A tryptophan sits beside a proline in one loop of the target, a copper-binding protein from Alphaproteobacteria, just ahead of a strand bearing methionines. The binder was a 120-residue nanobody, numbered here sequentially along its chain. Nothing was measured: all structures were computed, and each change was judged by how a prediction model rated the interface.

Target sequence: MKFAFALVASLAIVGAAQAQDHGGHGGHAGHEASAAAVEGIGVVRAIDAKKASITINHEPIKALNWPQMTMPFKVSDPAVLANVKVGAKVRFTLKDKKITAIRPF

Starting nanobody: EVQLVESGGGLVQAGGSLRLSCAASGFSVSTANTTWYRQAPGKEREWVAAISNSGSTLYADSVKGRFTISRDNSKNTVYLQMNSLKPEDTAVYYCNVIAFSLGYFWDEYWGQGTQVTVSS

The predicted pose of the binder on its target:
């Protein structure tokens, strides 16, 4: 949708971290790659490999202020889905709105 | 077309109550995650409360026990019942929705906001 502005960028709360320019400032100079990644836990409800999508009923994710919910996620690489099955309890990493890592418990 | 219209704001004395509404069109609130945010002048936007598509709720510590988020699917509307209001609750309140669509894991939408002013 157009509110480009969606200022999604204003994921601000997280992004407001920018407003602070965290203490790892100098570190950002090409060494910290993992800032802003968020971990979640949930049960896989569906996998759509063709759309590179996985639906997870996840527990609350405090860092994002998300309650428990069932929602689809895009994966950064379909290969992360290779060993994941519907019904599995998983731990996953979320970065830039995509799952970048996922593993069974 | 997705639209979110907030209403129910106004001027109220401390200790009073208001109920905000976020009326949605273009999607069903039962399949979306709805969040209320608020922003006071000169401050960053603050997350307040959320209700997920499964009905699960979560509240900011500053409002827990005083605010209740709920959903009425037949009216396609999410509510924020605000009780025991304090001057610190004065802000523009925004409804935010994460709606799931084919081809994308989510789309995010915002309303234009409704003003809440709590006088002492």
């Amino acid at each position: 949708m157009k509110f480009a502005f969606a200022l999604v960028a204003s994921l601000a709360i997280v992004g407001a971290a920018q407003a602070q320019d965290h203490g790892g400032h100098g570190g950002h100079a090409g060494h910290e790659a993992s800032a802003a990644a968020v971990e979640g836990i949930g049960v896989v409800r569906a996998i759509d490999a063709k759309k590179a999508s996985i639906t997870i009923n996840h527990e609350p994710i405090k860092a994002l202020n998300w309650p428990q919910m069932t929602m689809p996620f895009k994966v950064s690489d379909p290969a992360v889905l290779a060993n994941v099955k519907v019904g599995a309890k998983v731990r996953f990493t979320l970065k830039d709105k995509k799952i970048t890592a996922i593993r069974p418990f | 077309e997705v639209q979110l219209v907030e209403s129910g704001g106004g001027l109220v004395q401390a200790g009073g109550s208001l109920r905000l509404s976020c009326a949605a069109s273009g999607f069903s609130v039962s399949t979306a995650n709805t969040t209320w945010y608020r922003q006071a002048p000169g401050k960053e936007r603050e997350w307040v409360a959320a209700i997920s598509n499964s009905g699960s709720t979560l509240y900011a510590d500053s409002v827990k026990g005083r605010f209740t988020i709920s959903r009425d699917n037949s009216k396609n509307t999410v509510y924020l019942q605000m009780n025991s209001l304090k001057p610190e609750d004065t802000a523009v309140y925004y409804c935010n929705v994460i709606a799931f669509s084919l081809g994308y894991f989510w789309d995010e939408y915002w309303g234009q906001g409704t003003q809440v002013t709590v006088s002492s």

The first step, Y104N+E108G in CDR3, gave a variant with no predicted gain or loss. Neither it nor the starting nanobody had a reliable pose, so no contacts could be compared. The starting sequence remained the working design.

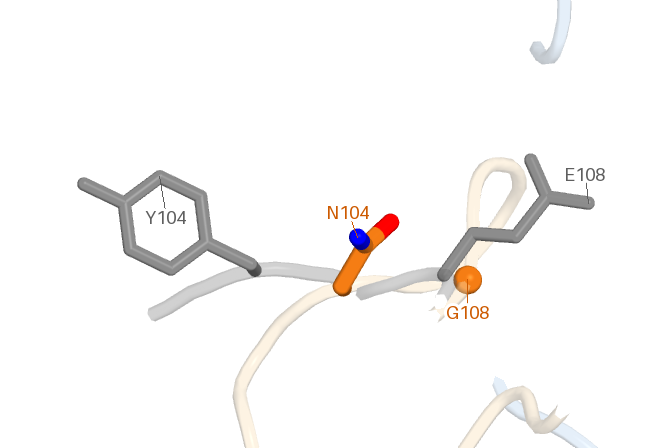
Y104N+E108G, with no target residue near enough to draw; close-ups show old side chains in gray, new ones in orange and target residues in blue. Here and below, any dashes link polar atoms that lie close in one sampled model; the discussion ignores those that don't recur across predictions.

Predicted binding with L102Q+F105N+W106V worsened. These substitutions made CDR3 less hydrophobic and removed aromatic rings, but with the pose still uncertain, contacts could not explain the decline. They were dropped.

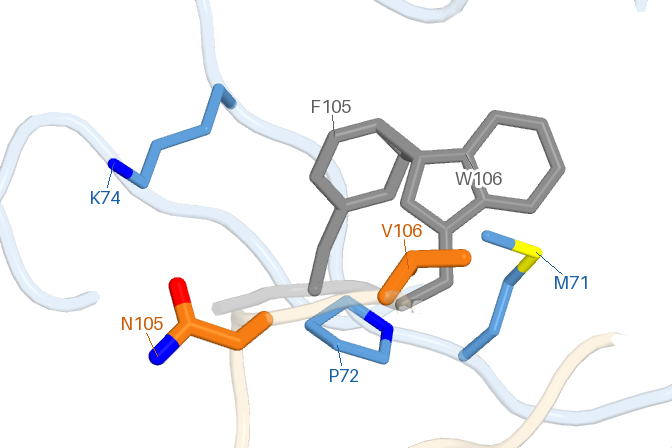
F105N and W106V near target Met71, Pro72 and Lys74.

With N33M+F105Y applied, binding was predicted to be greatly enhanced. A credible pose appeared, with Met33 of CDR1 lying against target Trp66, Pro67 and Met69, and Tyr105 of CDR3 against target Lys74. A flexible, nonpolar methionine plausibly suited that hydrophobic patch better than asparagine, although the two substitutions were not tested apart. Both entered the working design.

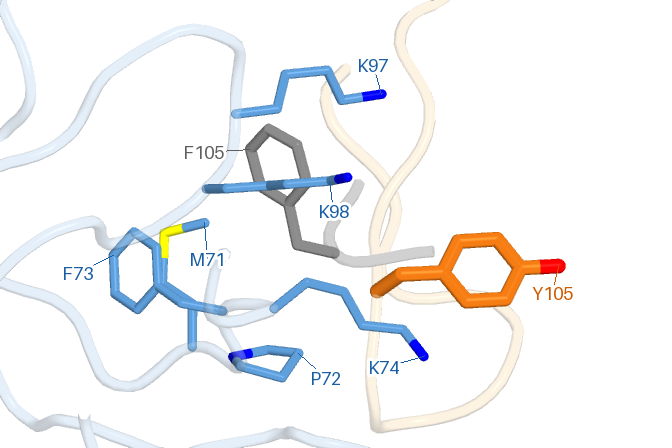
F105Y among target Met71, Pro72, Phe73, Lys74, Lys97 and Lys98.

L58S+G103T was a large loss for predicted binding. Leu58 of CDR2 had covered target Trp66 and Pro67, whereas serine only grazed Asn65 and Pro67. In CDR3, position 103 traded a faint contact with target Pro72 for one with Lys51. The binder moved, its Ser52 leaving target Pro67 and its Ser54 losing a hydrogen bond to the target's Gln68 backbone. Lost hydrophobic cover was a likely cause, though threonine may also have constrained CDR3. The pair was discarded.

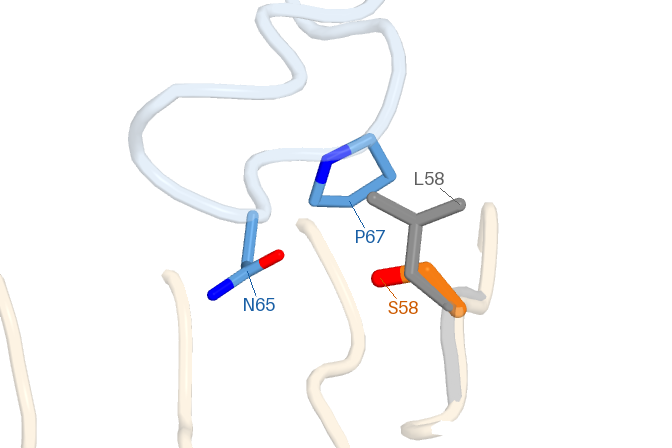
L58S beside target Asn65 and Pro67.

The Y109W variant was predicted to bind about as well as the working design. Tyr109, at the end of CDR3, had rested on target Lys2, which tryptophan only brushed in a shifted pose. That contact apparently mattered little, and tyrosine stayed.

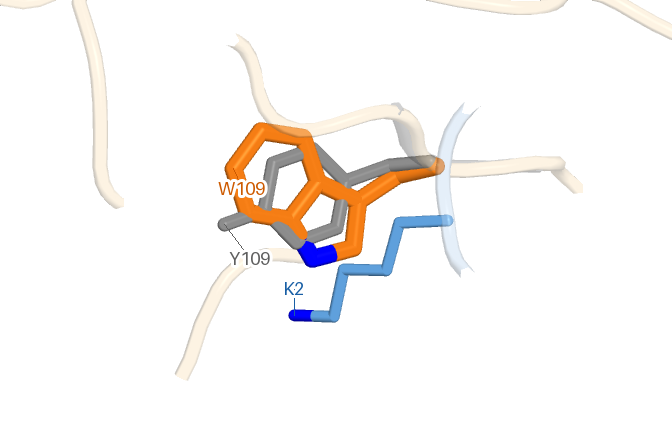
Y109W near target Lys2.

Modelled binding with N53H worsened. Histidine kept the hydrogen bond that Asn53 of CDR2 had made to the target's Thr70 backbone, and added packing against Met69 and Thr70. However, binder Ser52 lost its contact with target Pro67, and both Ser52 and Ser54 lost hydrogen bonds to the target's Gln68 backbone. The ring seemed to cost its neighbours more than it contributed, so asparagine was retained.

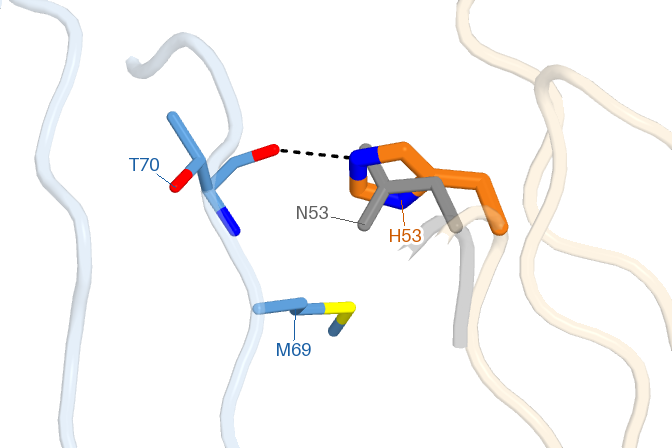
N53H with target Met69 and Thr70.

With S54I applied, binding was expected to be enhanced. Ser54 of CDR2 had hydrogen-bonded to both the backbone and side chain of target Gln68. Isoleucine instead nestled against Gln68 and Met69 as the pose adjusted. Nonpolar contact was apparently worth more here than polar bonds that water could also supply. Ile54 joined the working design.

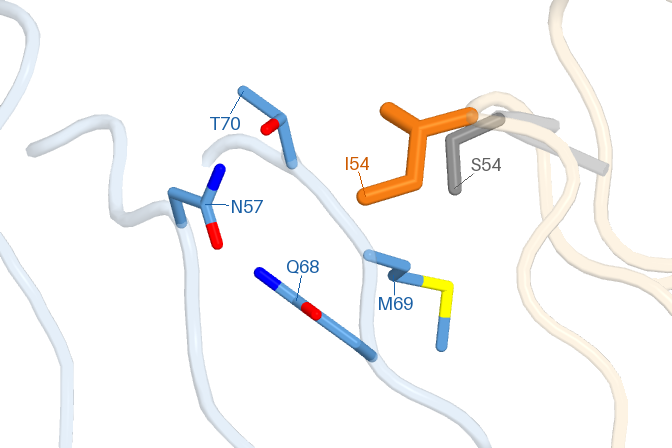
S54I near target Asn57, Gln68, Met69 and Thr70.

A50E+N53D+F100L was a heavy loss for computed binding, and left no dependable pose. Previously, Ala50 of CDR2 had touched target Pro67, Asn53 had bonded to the target's Thr70 backbone, and Phe100 of CDR3 had lain on target Met71 and Pro72. New negative charges beside a largely nonpolar surface could have been responsible, as could the missing ring. None was kept.

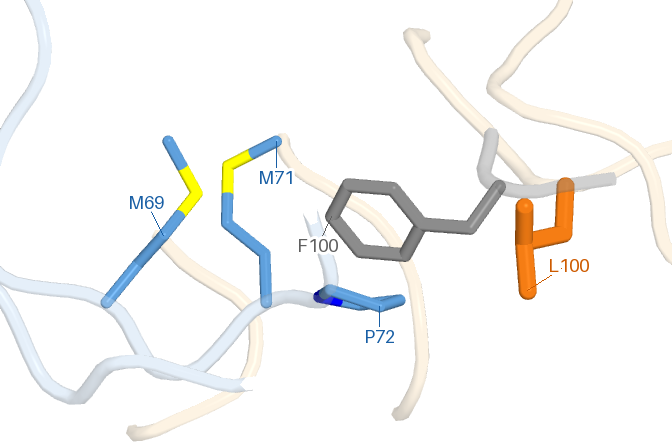
F100L, overlaid on the earlier pose, with target Met69, Met71 and Pro72.

The S52I+Y105L+E108L variant was predicted to bind far worse and was dropped. Ser52 had fitted against target Pro67 and Met69 while hydrogen-bonding to the Gln68 backbone. Binder Tyr105 had by then only skimmed target Pro72, Lys74 and Lys97, and binder Glu108 had no stable partner. The variant could not be placed reliably. Isoleucine may have crowded the serine's spot, but its effect was not isolated.

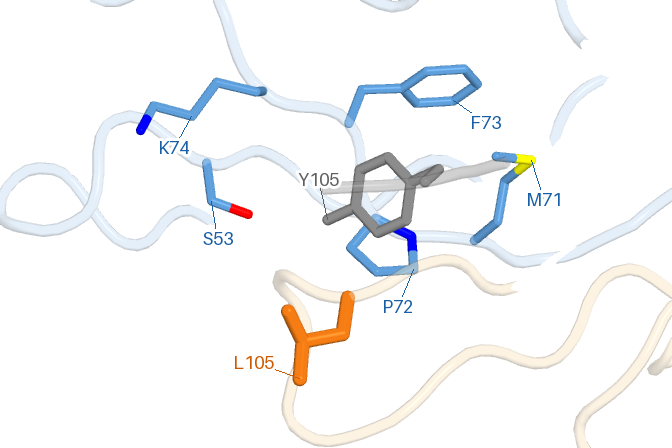
Y105L, overlaid on the earlier pose, with target Ser53, Met71, Pro72, Phe73 and Lys74.

Predicted binding with I98L+E108Y+Y109F, all in CDR3, improved. Leu98 settled against target Trp66, which isoleucine had only grazed. Tyr108 reached the same tryptophan lightly, while position 109 had no lasting contact before or after. In the adjusted pose, binder Phe100 gained target Met69, and binder Tyr105 formed hydrogen bonds to the backbone of target Lys74 and Lys97. The benefit may thus have come partly from reseating the loop. All three were carried forward.

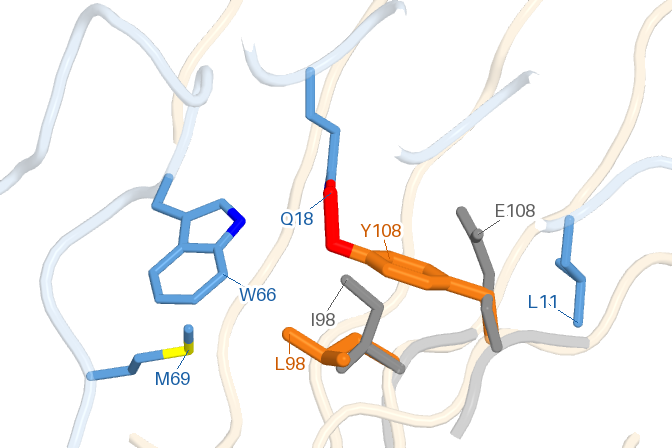
I98L and E108Y with target Leu11, Gln18, Trp66 and Met69.

With Y108E applied, restoring the original glutamate, computed binding was reduced. Position 108 left target Trp66 for Phe3, touching it and hydrogen-bonding to its backbone, and binder Tyr104 met target Lys51. But the shift pulled binder Tyr105 off target Phe73 and broke its bonds to Lys74 and Lys97. This reversal showed that Tyr108 contributed despite its light contact, perhaps by positioning CDR3, and it was retained.

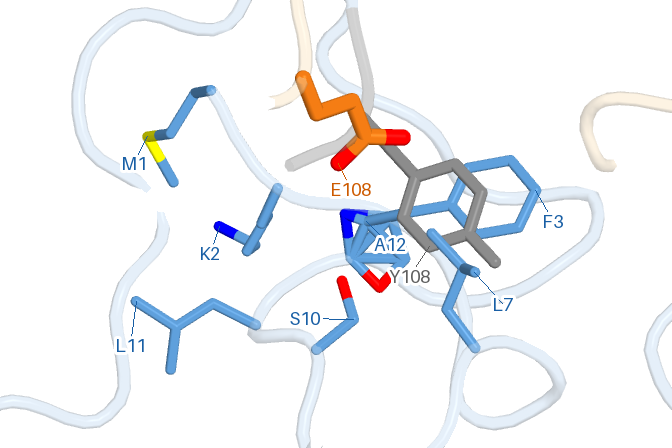
Y108E near the target's N-terminal residues, including Lys2, Phe3, Leu7 and Leu11.

N53F+L58P+L98Y was a severe loss for modelled binding, with no trustworthy pose remaining. It replaced the asparagine bonded to target Thr70 and both leucines that lay against target Trp66. Bulky rings may not have fitted, and proline could have distorted the end of CDR2, but the causes could not be separated. The working design stood.

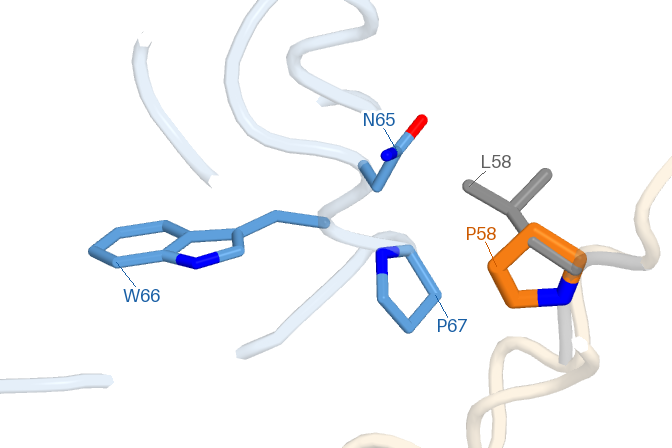
L58P, overlaid on the earlier pose, with target Asn65, Trp66 and Pro67.

The F100D variant was predicted to bind worse. Phe100 had spanned target Met69, Met71 and Pro72, whereas aspartate made only glancing contact with Pro72. The binder shifted: its Leu98 reached target Met71, its Asp107 formed a salt bridge with target Lys97, and its Tyr108 hydrogen-bonded to target Trp66. Meanwhile, binder Tyr105 lost target Phe73 and its bonds to Lys74 and Lys97. A short, charged side chain seemed a poor cover for methionines and proline, and phenylalanine stayed.

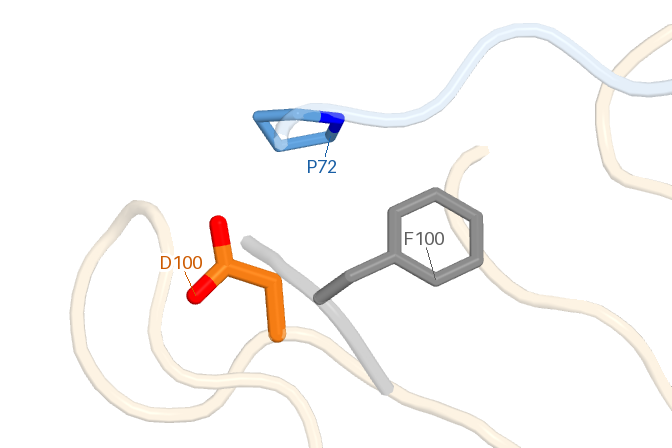
F100D beside target Pro72.

Expected binding with M33V+F109Y worsened sharply. Valine still touched target Pro67 and Met69 but fell short of Trp66, while position 109 remained without a steady partner. As the pose moved, binder Ser56 lost its bond to the target's Gln68 backbone, and binder Tyr105 lost target Phe73 and its bond to Lys74. New contacts, including the salt bridge from binder Asp107 to target Lys97, did not compensate. The shorter side chain at 33 was the likelier, though unproven, cause. Both substitutions were rejected.

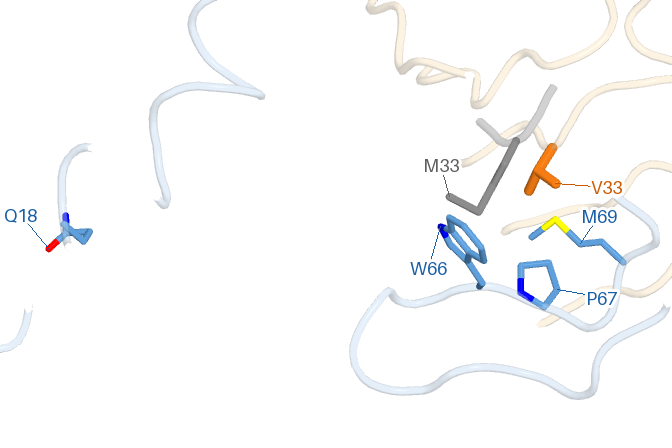
M33V with target Gln18, Trp66, Pro67 and Met69.

With A50P+F100D applied, binding was predicted to be greatly reduced. Pro50 touched target Pro67 as alanine had, but Asp100 held no stable contact. In the shifted pose, binder Tyr105 again lost target Phe73 and its backbone bonds, while binder Leu98 found target Met71 and binder Tyr104 found target Lys51 and Lys74. The decline exceeded that of F100D alone, suggesting an added cost from proline, perhaps backbone strain. Neither was adopted.

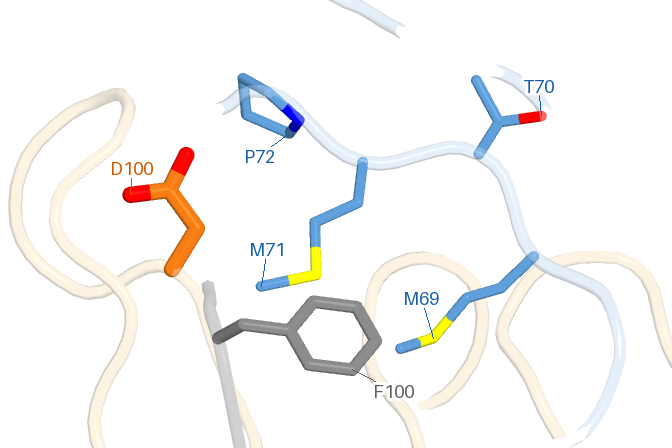
F100D with target Met69, Thr70, Met71 and Pro72.

S52F was a major loss for predicted binding and was discarded. Serine's snug contact with target Pro67 and Met69 and its bond to the Gln68 backbone gave way to no reliable pose at all. Together with the variant carrying S52I, this suggested that the position needed a small side chain able to hydrogen-bond.

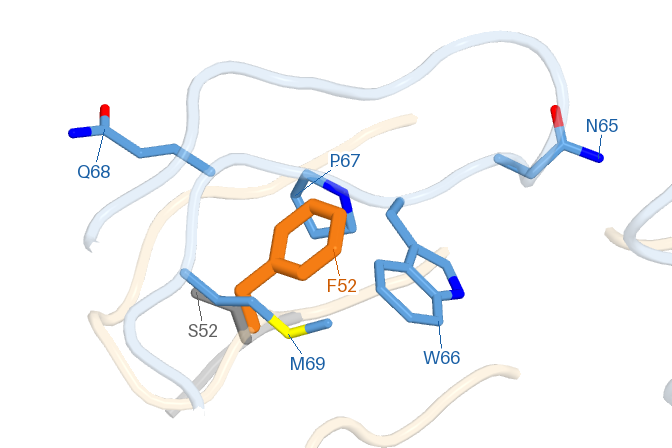
S52F, overlaid on the earlier pose, with target Asn65, Trp66, Pro67, Gln68 and Met69.

The best design overall carried N33M+S54I+I98L+F105Y+E108Y+Y109F. It had a confidently modelled interface and was predicted to bind far better than the starting nanobody.

Final nanobody: EVQLVESGGGLVQAGGSLRLSCAASGFSVSTAMTTWYRQAPGKEREWVAAISNIGSTLYADSVKGRFTISRDNSKNTVYLQMNSLKPEDTAVYYCNVLAFSLGYYWDYFWGQGTQVTVSS

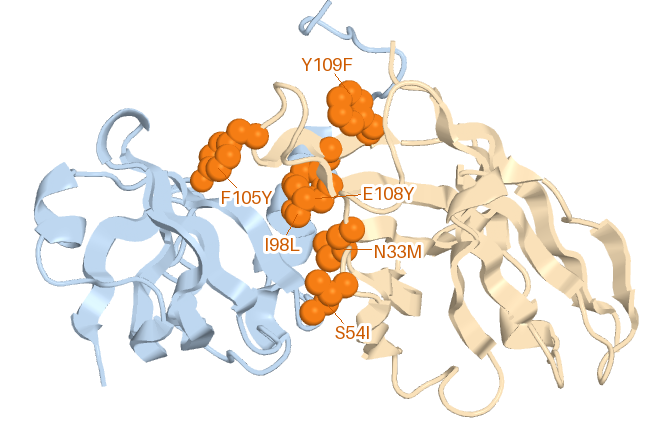
The final complex, with the target in pale blue, the binder in pale orange and side chains that differ from the start as orange spheres.

The predictions favored hydrophobic cover for target Trp66, Pro67, Met69, Met71 and Pro72. On the binder, that meant a long methionine at 33, leucines at 58 and 98, isoleucine at 54, phenylalanine at 100 and a small alanine at 50, with framework Trp47 resting on target Asn65. They also favored compact polar side chains along the target's backbone, with binder Ser52 and Ser56 bonding to Gln68, and binder Asn53 to Thr70.

In CDR3 they favored aromatics. Tyr105 lay against target Phe73 and bonded to the backbone of Lys74 and Lys97, apparently helped by binder Tyr108. Binder Trp106 reached across target Trp66, Met71, Phe73, Leu94 and Lys97. The changes to avoid were bulk at binder positions 52 and 53, acidic side chains at 100 and 108, and probably proline at 50 or 58 and shorter side chains at 33 or 58. New contacts with the target's N-terminus or lysines never made up for loosening this core.